The surface this binder covers combines the face of a helix, neighbouring strand residues and a proline-rich tail. It belongs to a DUF5335 family protein from an unclassified Colwellia, and the sequence used may be one domain of that protein.

Target: MTKYEIEPFNWQYLLNQLSIELENKTIHVEIIGESIGDLFKARDMTLIELIYDNKKDTVKIVCDHLVHLIKSPLTISFQQDQGVMNAIEILDDNVKKNVVKFKDPFLVPRP

The starting binder is a 112-residue nanobody: EVQLVESGGGLVQAGGSLRLSCVASGIISIFNPLAWYRQPPGNERDWVATIAIFETDYADSVKGRFTVSRDNAKNTLYLQMNSLEPEDTATYYCWDGRRKIWGQGTLVTVSS

All structures and outcomes here are computed predictions, not assay results. Numbering is sequential along each chain and follows no antibody scheme. Each round edits the working design, the best binder so far, and is judged against it.

Problem: Does S29I leave the binder's predicted affinity intact?

Solution: No, predicted affinity drops. Ser29, in the binder's CDR1, hydrogen-bonds to target Glu21. Isoleucine cannot make that bond, which may explain why the variant has no reliable pose.

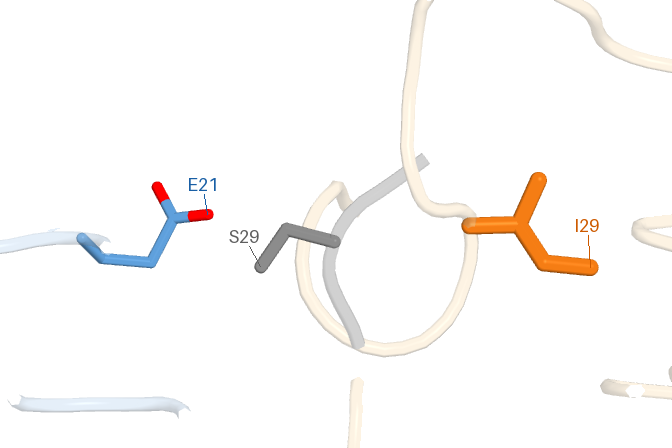
S29I laid onto the earlier pose beside target Glu21, with the old side chain gray, the new one orange and the target blue. Dashes in these pictures mark polar contacts in a single prediction; some don't hold up in repeat predictions, and the text doesn't count them.

Problem: May I ask whether I30L is bad news for modelled binding?

Solution: Yes, it is bad news in the model. Binder Ile30, also in CDR1, rests against target Gln17, and leucine leaves the placement uncertain. Both are hydrophobic and equal in size, so branching may matter.

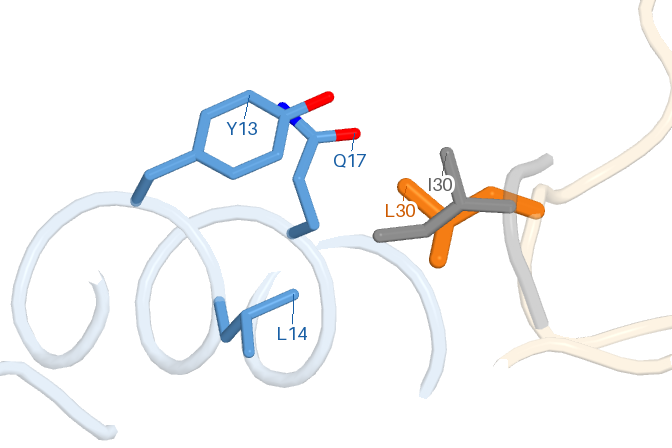
I30L near target Tyr13, Leu14 and Gln17.

Problem: Characterise the predicted effect of F54L on binding.

Solution: Unfavourable: predicted binding suffers. Phe54, in the binder's CDR2, packs against target Tyr4, Phe78 and Met85. The leucine variant cannot be docked with confidence, suggesting that this patch prefers a broad, flat ring.

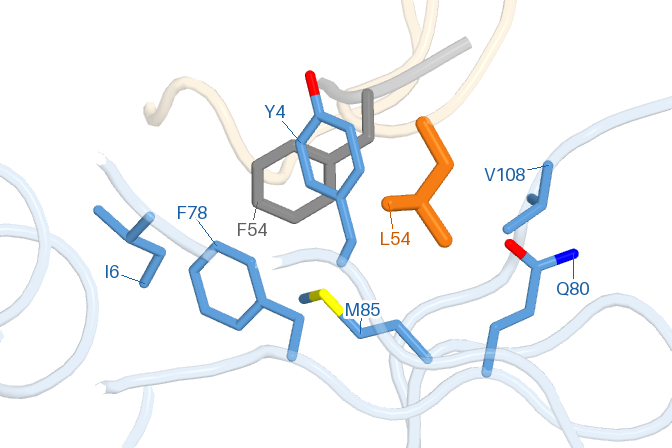
F54L with target Tyr4, Phe78 and Met85.

Problem: Would you kindly tell me whether F31L/E55I is predicted to bind more tightly or more loosely than the working design?

Solution: More loosely, the prediction says. Binder Phe31 in CDR1 contacts target Gln17, Leu18, Phe78, Met85 and Phe106, while binder Glu55 in CDR2 hydrogen-bonds to target Tyr4 and Gln80. No dependable pose emerges. Isoleucine cannot keep those bonds, but neither edit is tested alone.

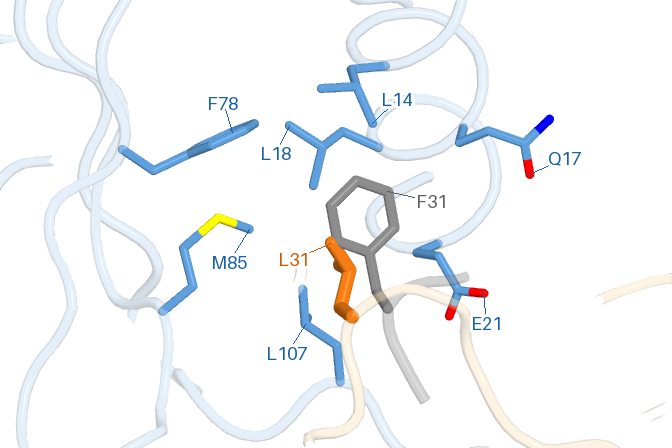
F31L among target Gln17, Leu18, Phe78 and Met85.

Problem: Does the binder's computed affinity survive F54I?

Solution: No, computed affinity falls, and the binding position is unresolved. Isoleucine, like leucine, is hydrophobic, so the patch at target Tyr4, Phe78 and Met85 seems to need the ring's size or shape as well.

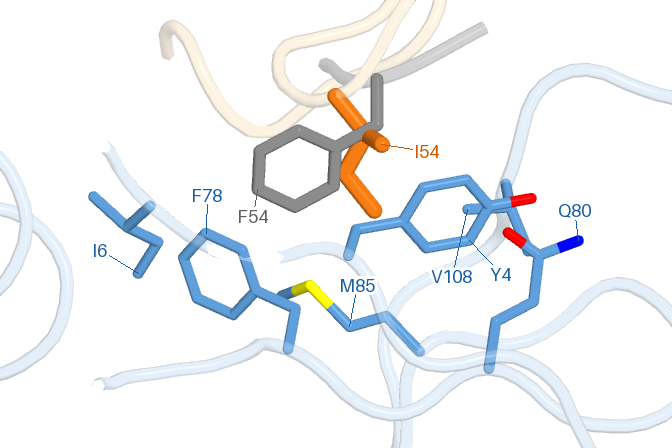
F54I facing target Tyr4, Phe78 and Met85.

Problem: If you don't mind my asking, is P33A bad news for predicted binding?

Solution: No, it is very good news in the prediction, and P33A joins the working design. Alanine at this CDR1 position packs on target Pro109, as proline did. Binder Ile53 now reaches target Met85. Binder Arg98 trades its salt bridge with target Glu21 for a hydrogen bond to the Pro105 backbone and packing on Phe106. Removing proline's constraint may let the loops settle better.

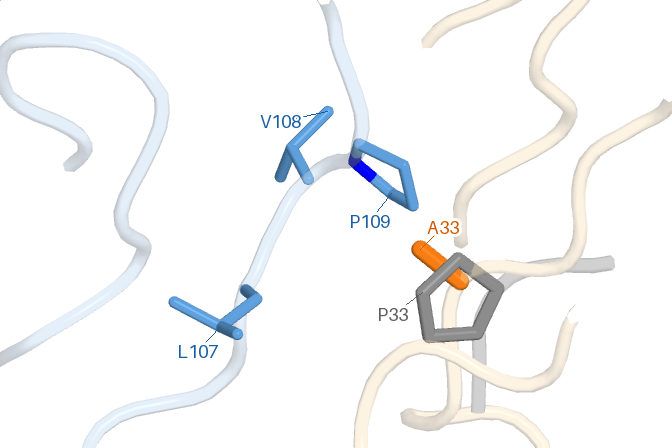
P33A beside target Leu107, Val108 and Pro109.

Problem: Describe what R98E does to modelled binding.

Solution: Very unfavourable: modelled binding suffers badly. Arg98, in the binder's CDR3, hydrogen-bonds to the backbone of target Asp104 and Pro105, forms a salt bridge with Asp104 and lies against Phe106. Glutamate cannot donate those bonds and probably repels Asp104. No convincing complex results.

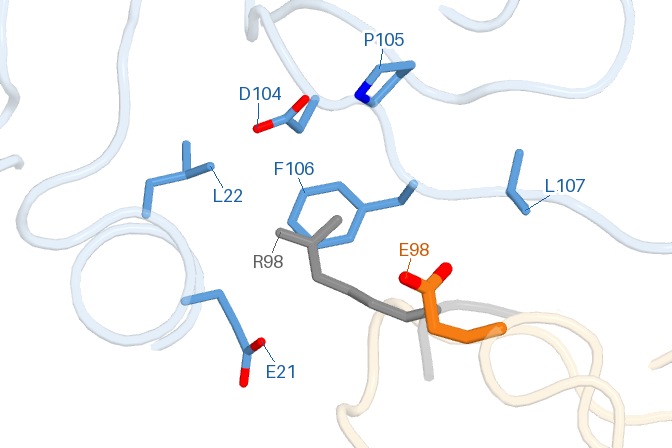
R98E near target Glu21, Asp104, Pro105 and Phe106.

Problem: Could you tell me whether K100H is expected to bind more tightly or more loosely than the working design?

Solution: Neither; it is expected to bind about as well. Lysine and histidine at this CDR3 position both merely graze target Leu107, so little seems to depend on them. The working design keeps lysine.

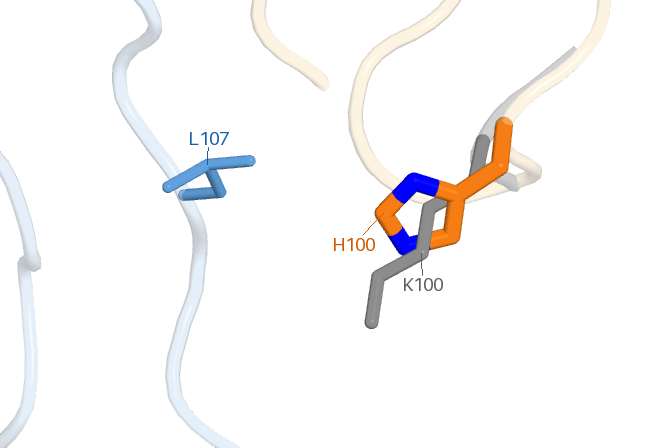
K100H next to target Leu107.

Problem: Does F31T/T50Y preserve predicted affinity?

Solution: No, predicted affinity plunges, and the pose becomes uncertain. Threonine offers much less hydrophobic surface than binder Phe31. In CDR2, binder Thr50 hydrogen-bonds to the backbone of target Pro109, where tyrosine may be too long to fit. Either edit could be responsible.

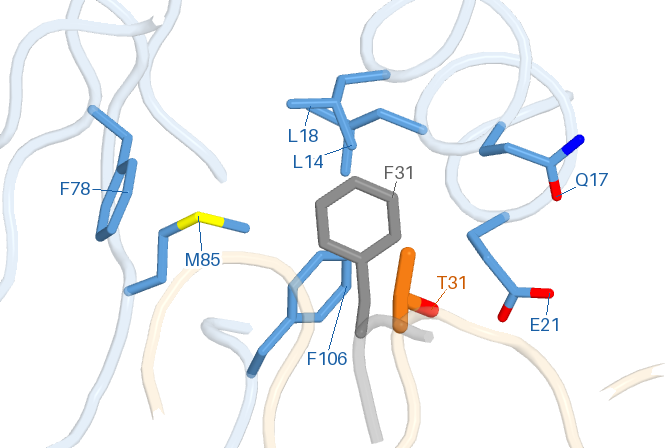
F31T among target Leu18, Phe78, Met85 and Phe106.

Problem: I would like to ask whether G97F is bad news for computed binding.

Solution: No, the computed news is neither good nor bad, and glycine stays. Gly97 in the binder's CDR3 only brushes target Leu107, whereas phenylalanine packs on Pro109. Binder Phe31 and Arg98 gain contacts with target Glu21, but binder Ser29, Thr50 and Ala52 lose contacts with target Glu21, Pro109 and Val108 respectively. The changes may cancel.

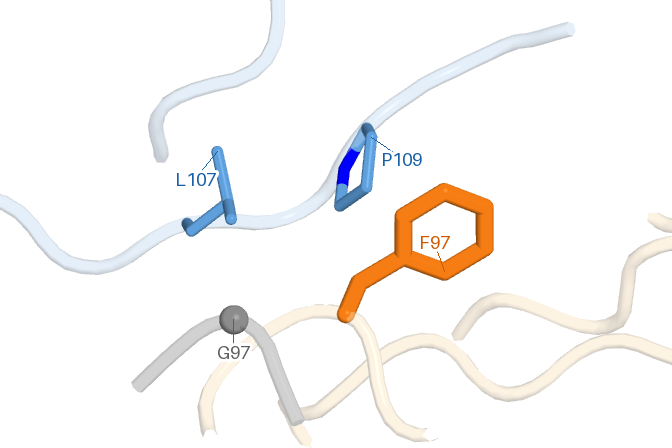
G97F with target Leu107 and Pro109.

Problem: Characterise the expected effect of F31Y/F54G.

Solution: Strongly unfavourable: expected binding falls steeply, with no trustworthy pose. Tyrosine brings a hydroxyl into the largely hydrophobic pocket around binder Phe31. Glycine removes the binder ring that covers target Tyr4, Ile6, Phe78 and Met85. Both could hurt, and their shares are unknown.

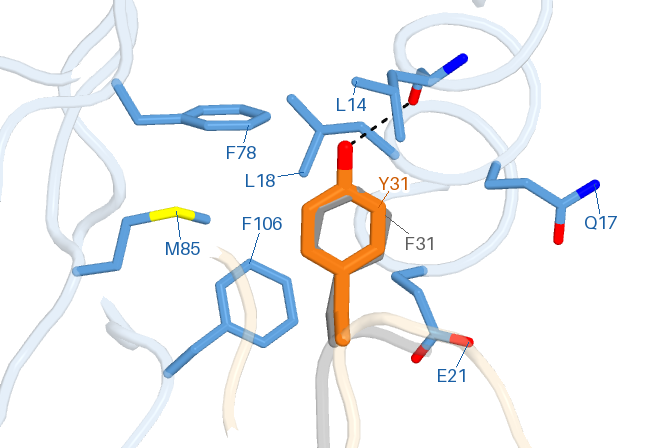
F31Y near target Leu18, Phe78 and Phe106.

Problem: Please tell me whether F31Y/G97R is modelled as binding more tightly or more loosely than the working design.

Solution: Far more loosely in the model, which cannot settle on a placement. The hydroxyl returns, and a long, charged side chain replaces the binder glycine beside target Leu107. Both losing tyrosine variants carry a second edit, so tyrosine is only a suspect.

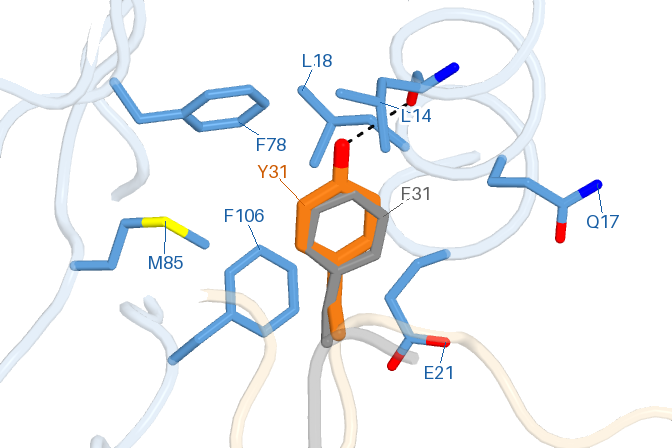
F31Y with target Gln17, Leu18, Met85 and Phe106.

Problem: Does F31W leave computed affinity intact?

Solution: No, computed affinity drops. Tryptophan keeps phenylalanine's partners, and also packs on target Leu14 and hydrogen-bonds to its backbone. However, binder Arg98 loses its bond to target Pro105 and approaches the like charge of target Lys25. The larger ring may shift the binder at a cost elsewhere.

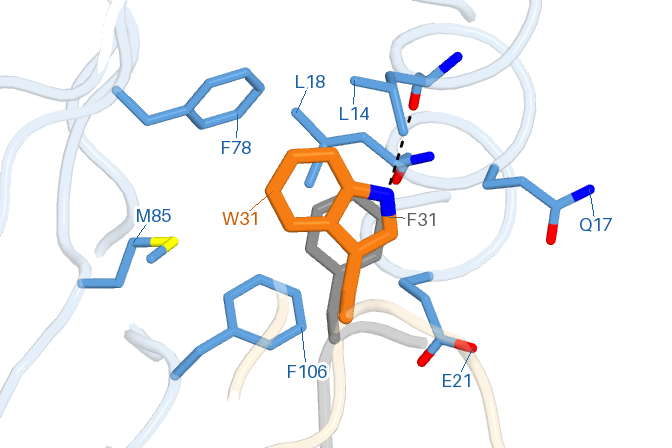
F31W beside target Leu14, Leu18, Phe78 and Phe106.

Problem: Might I ask whether A33M/R98S is bad news for predicted binding?

Solution: Yes, very bad news in the prediction. Binder Met33 packs on target Leu107 and Val108 instead of Pro109, and Ser98 holds none of arginine's contacts. Binder Phe31 gains target Glu21, but binder Thr50, Ala52 and Phe54 let go of target Pro109, Val108 and Ile6 respectively. Added bulk and the missing arginine are both plausible causes.

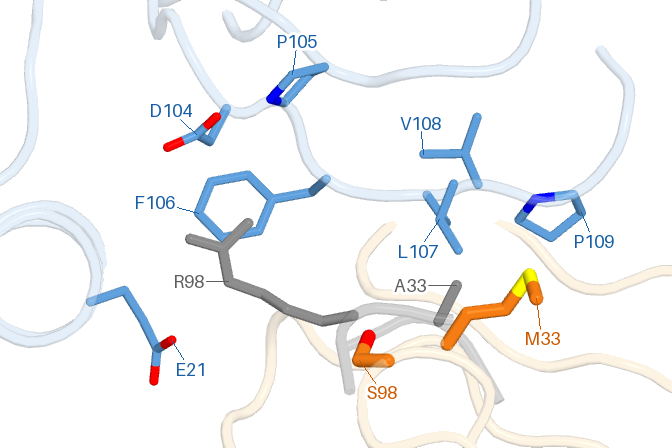
A33M/R98S along target Asp104 to Pro109.

Problem: Assess the effect of F54L/D57E on computed binding.

Solution: Very unfavourable: computed binding deteriorates sharply, and docking is inconclusive. Asp57, in the binder's CDR2, forms a salt bridge with target Arg110, and glutamate keeps the charge on a longer arm. F54L has already lost by itself, so D57E need not be at fault.

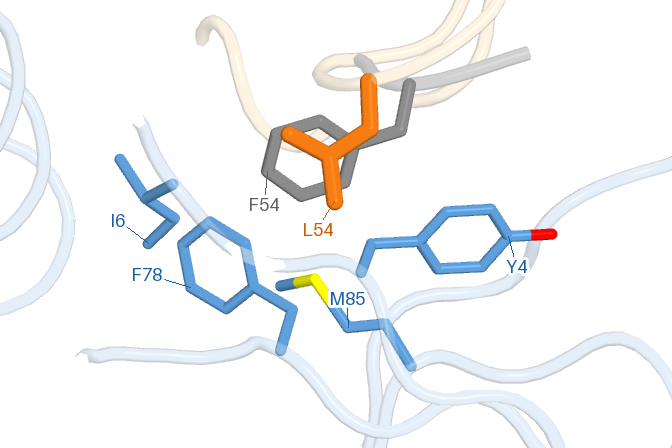
F54L against target Tyr4, Ile6, Phe78 and Met85.

Problem: Would you be so kind as to say whether A33P/I53V is predicted to bind more tightly or more loosely than the working design?

Solution: Much more loosely by prediction, with no clear pose. Restoring proline beside target Pro109 undoes a large gain and could explain the result alone. Valine also shortens the CDR2 side chain that touches target Met85.

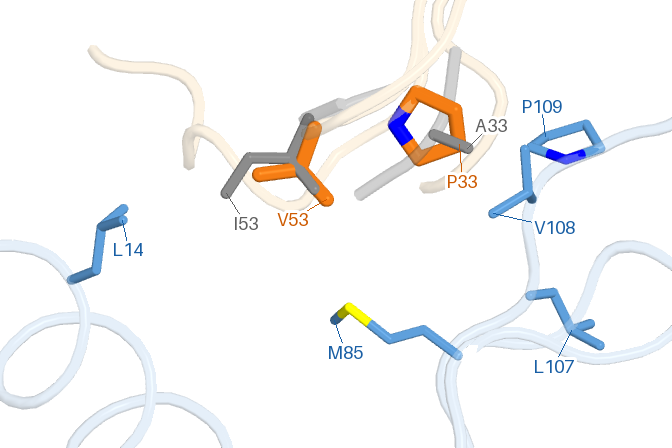
A33P/I53V with target Met85, Val108 and Pro109.

Problem: Does F31L/G97A leave modelled affinity intact?

Solution: No, modelled affinity rises greatly, and both edits enter the working design. Binder Leu31 keeps target Gln17, Leu18, Phe78 and Phe106 but releases Met85. Binder Ala97 packs on target Pro109, which glycine did not.

Elsewhere, binder Ile53 reaches target Leu14, binder Glu55 forms a salt bridge with target Arg110, and binder Arg98 bonds to the backbone of target Glu21. Binder Ser29 loses its hydrogen bond to Glu21, and binder Ile30 and Trp95 leave target Gln17 and Pro109 respectively. Neither edit can take sole credit. Leucine can evidently suit position 31, so the F31L/E55I loss may reflect E55I or the earlier background.

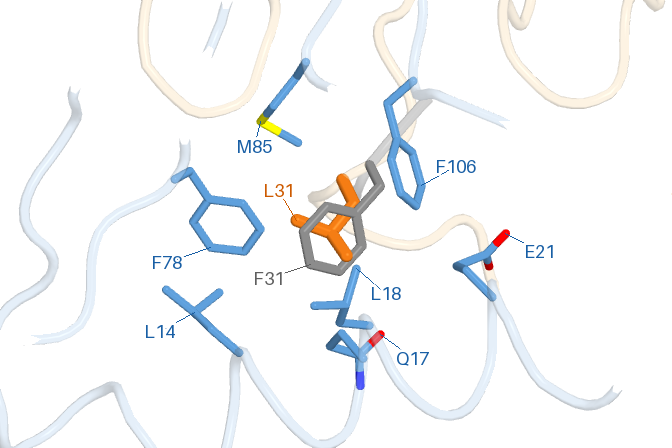
F31L among target Gln17, Leu18, Phe78 and Phe106.

Problem: May I ask whether D57N is bad news for expected binding?

Solution: No, it is good news in the calculation, and D57N is carried forward. Asparagine gives up the salt bridge and only skims target Arg110. Binder framework residue Trp47 gains packing on Arg110, and binder Glu55 on target Val108. With Glu55 already pairing with Arg110, a second acid may be unnecessary.

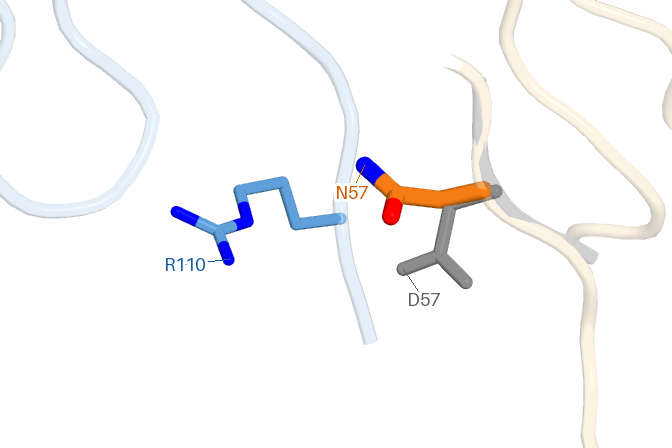
D57N beside target Arg110.

Problem: Characterise the predicted effect of N32V/A52V.

Solution: Strongly unfavourable: predicted binding suffers greatly, and no firm pose is found. Binder Asn32 in CDR1 lightly touches target Glu21 and Phe106, while binder Ala52 in CDR2 packs on target Val108. Valine might disturb the first loop or crowd the second contact, but the two cannot be separated.

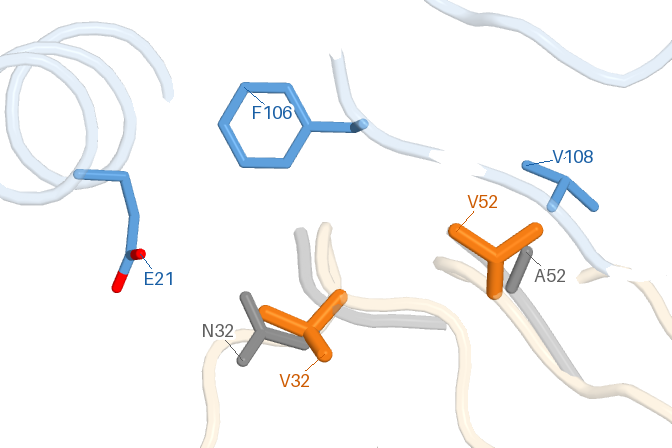
N32V/A52V laid onto the earlier pose near target Glu21, Phe106 and Val108.

The best design overall carries F31L/P33A/D57N/G97A. It has a confidently modelled interface and is predicted to bind far better than the start.

Final sequence: EVQLVESGGGLVQAGGSLRLSCVASGIISILNALAWYRQPPGNERDWVATIAIFETNYADSVKGRFTVSRDNAKNTLYLQMNSLEPEDTATYYCWDARRKIWGQGTLVTVSS

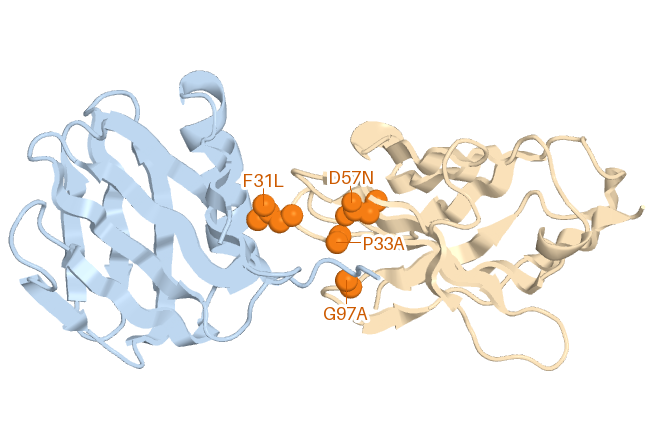
The whole final complex, with the target pale blue, the binder pale orange and the side chains that differ from the start as orange spheres.

On the target's hydrophobic face, the predictions favor phenylalanine at binder position 54, against target Tyr4, Ile6, Phe78 and Met85. They also favor a moderately sized nonpolar residue at 31, against target Leu18, Phe78 and Phe106. The best design has leucine there, supported by binder Ile30 on target Tyr13 and binder Ile53 on target Leu14 and Met85.

Along the target's Val108 to Pro111, the favored design places alanines at binder positions 33, 52 and 97, alongside Trp47 and the backbone-bonding Thr50. For polar contacts, the predictions favor binder Arg98 between target Glu21 and Asp104, and binder Ser29 by target Gln17 and Glu21. Binder Glu55 serves target Tyr4, Gln80 and Arg110, with neutral asparagine nearby at 57.

The predictions argue against isoleucine at binder position 29, leucine at 30, tryptophan at 31, proline at 33, aliphatic replacements at 54 and an acid at 98.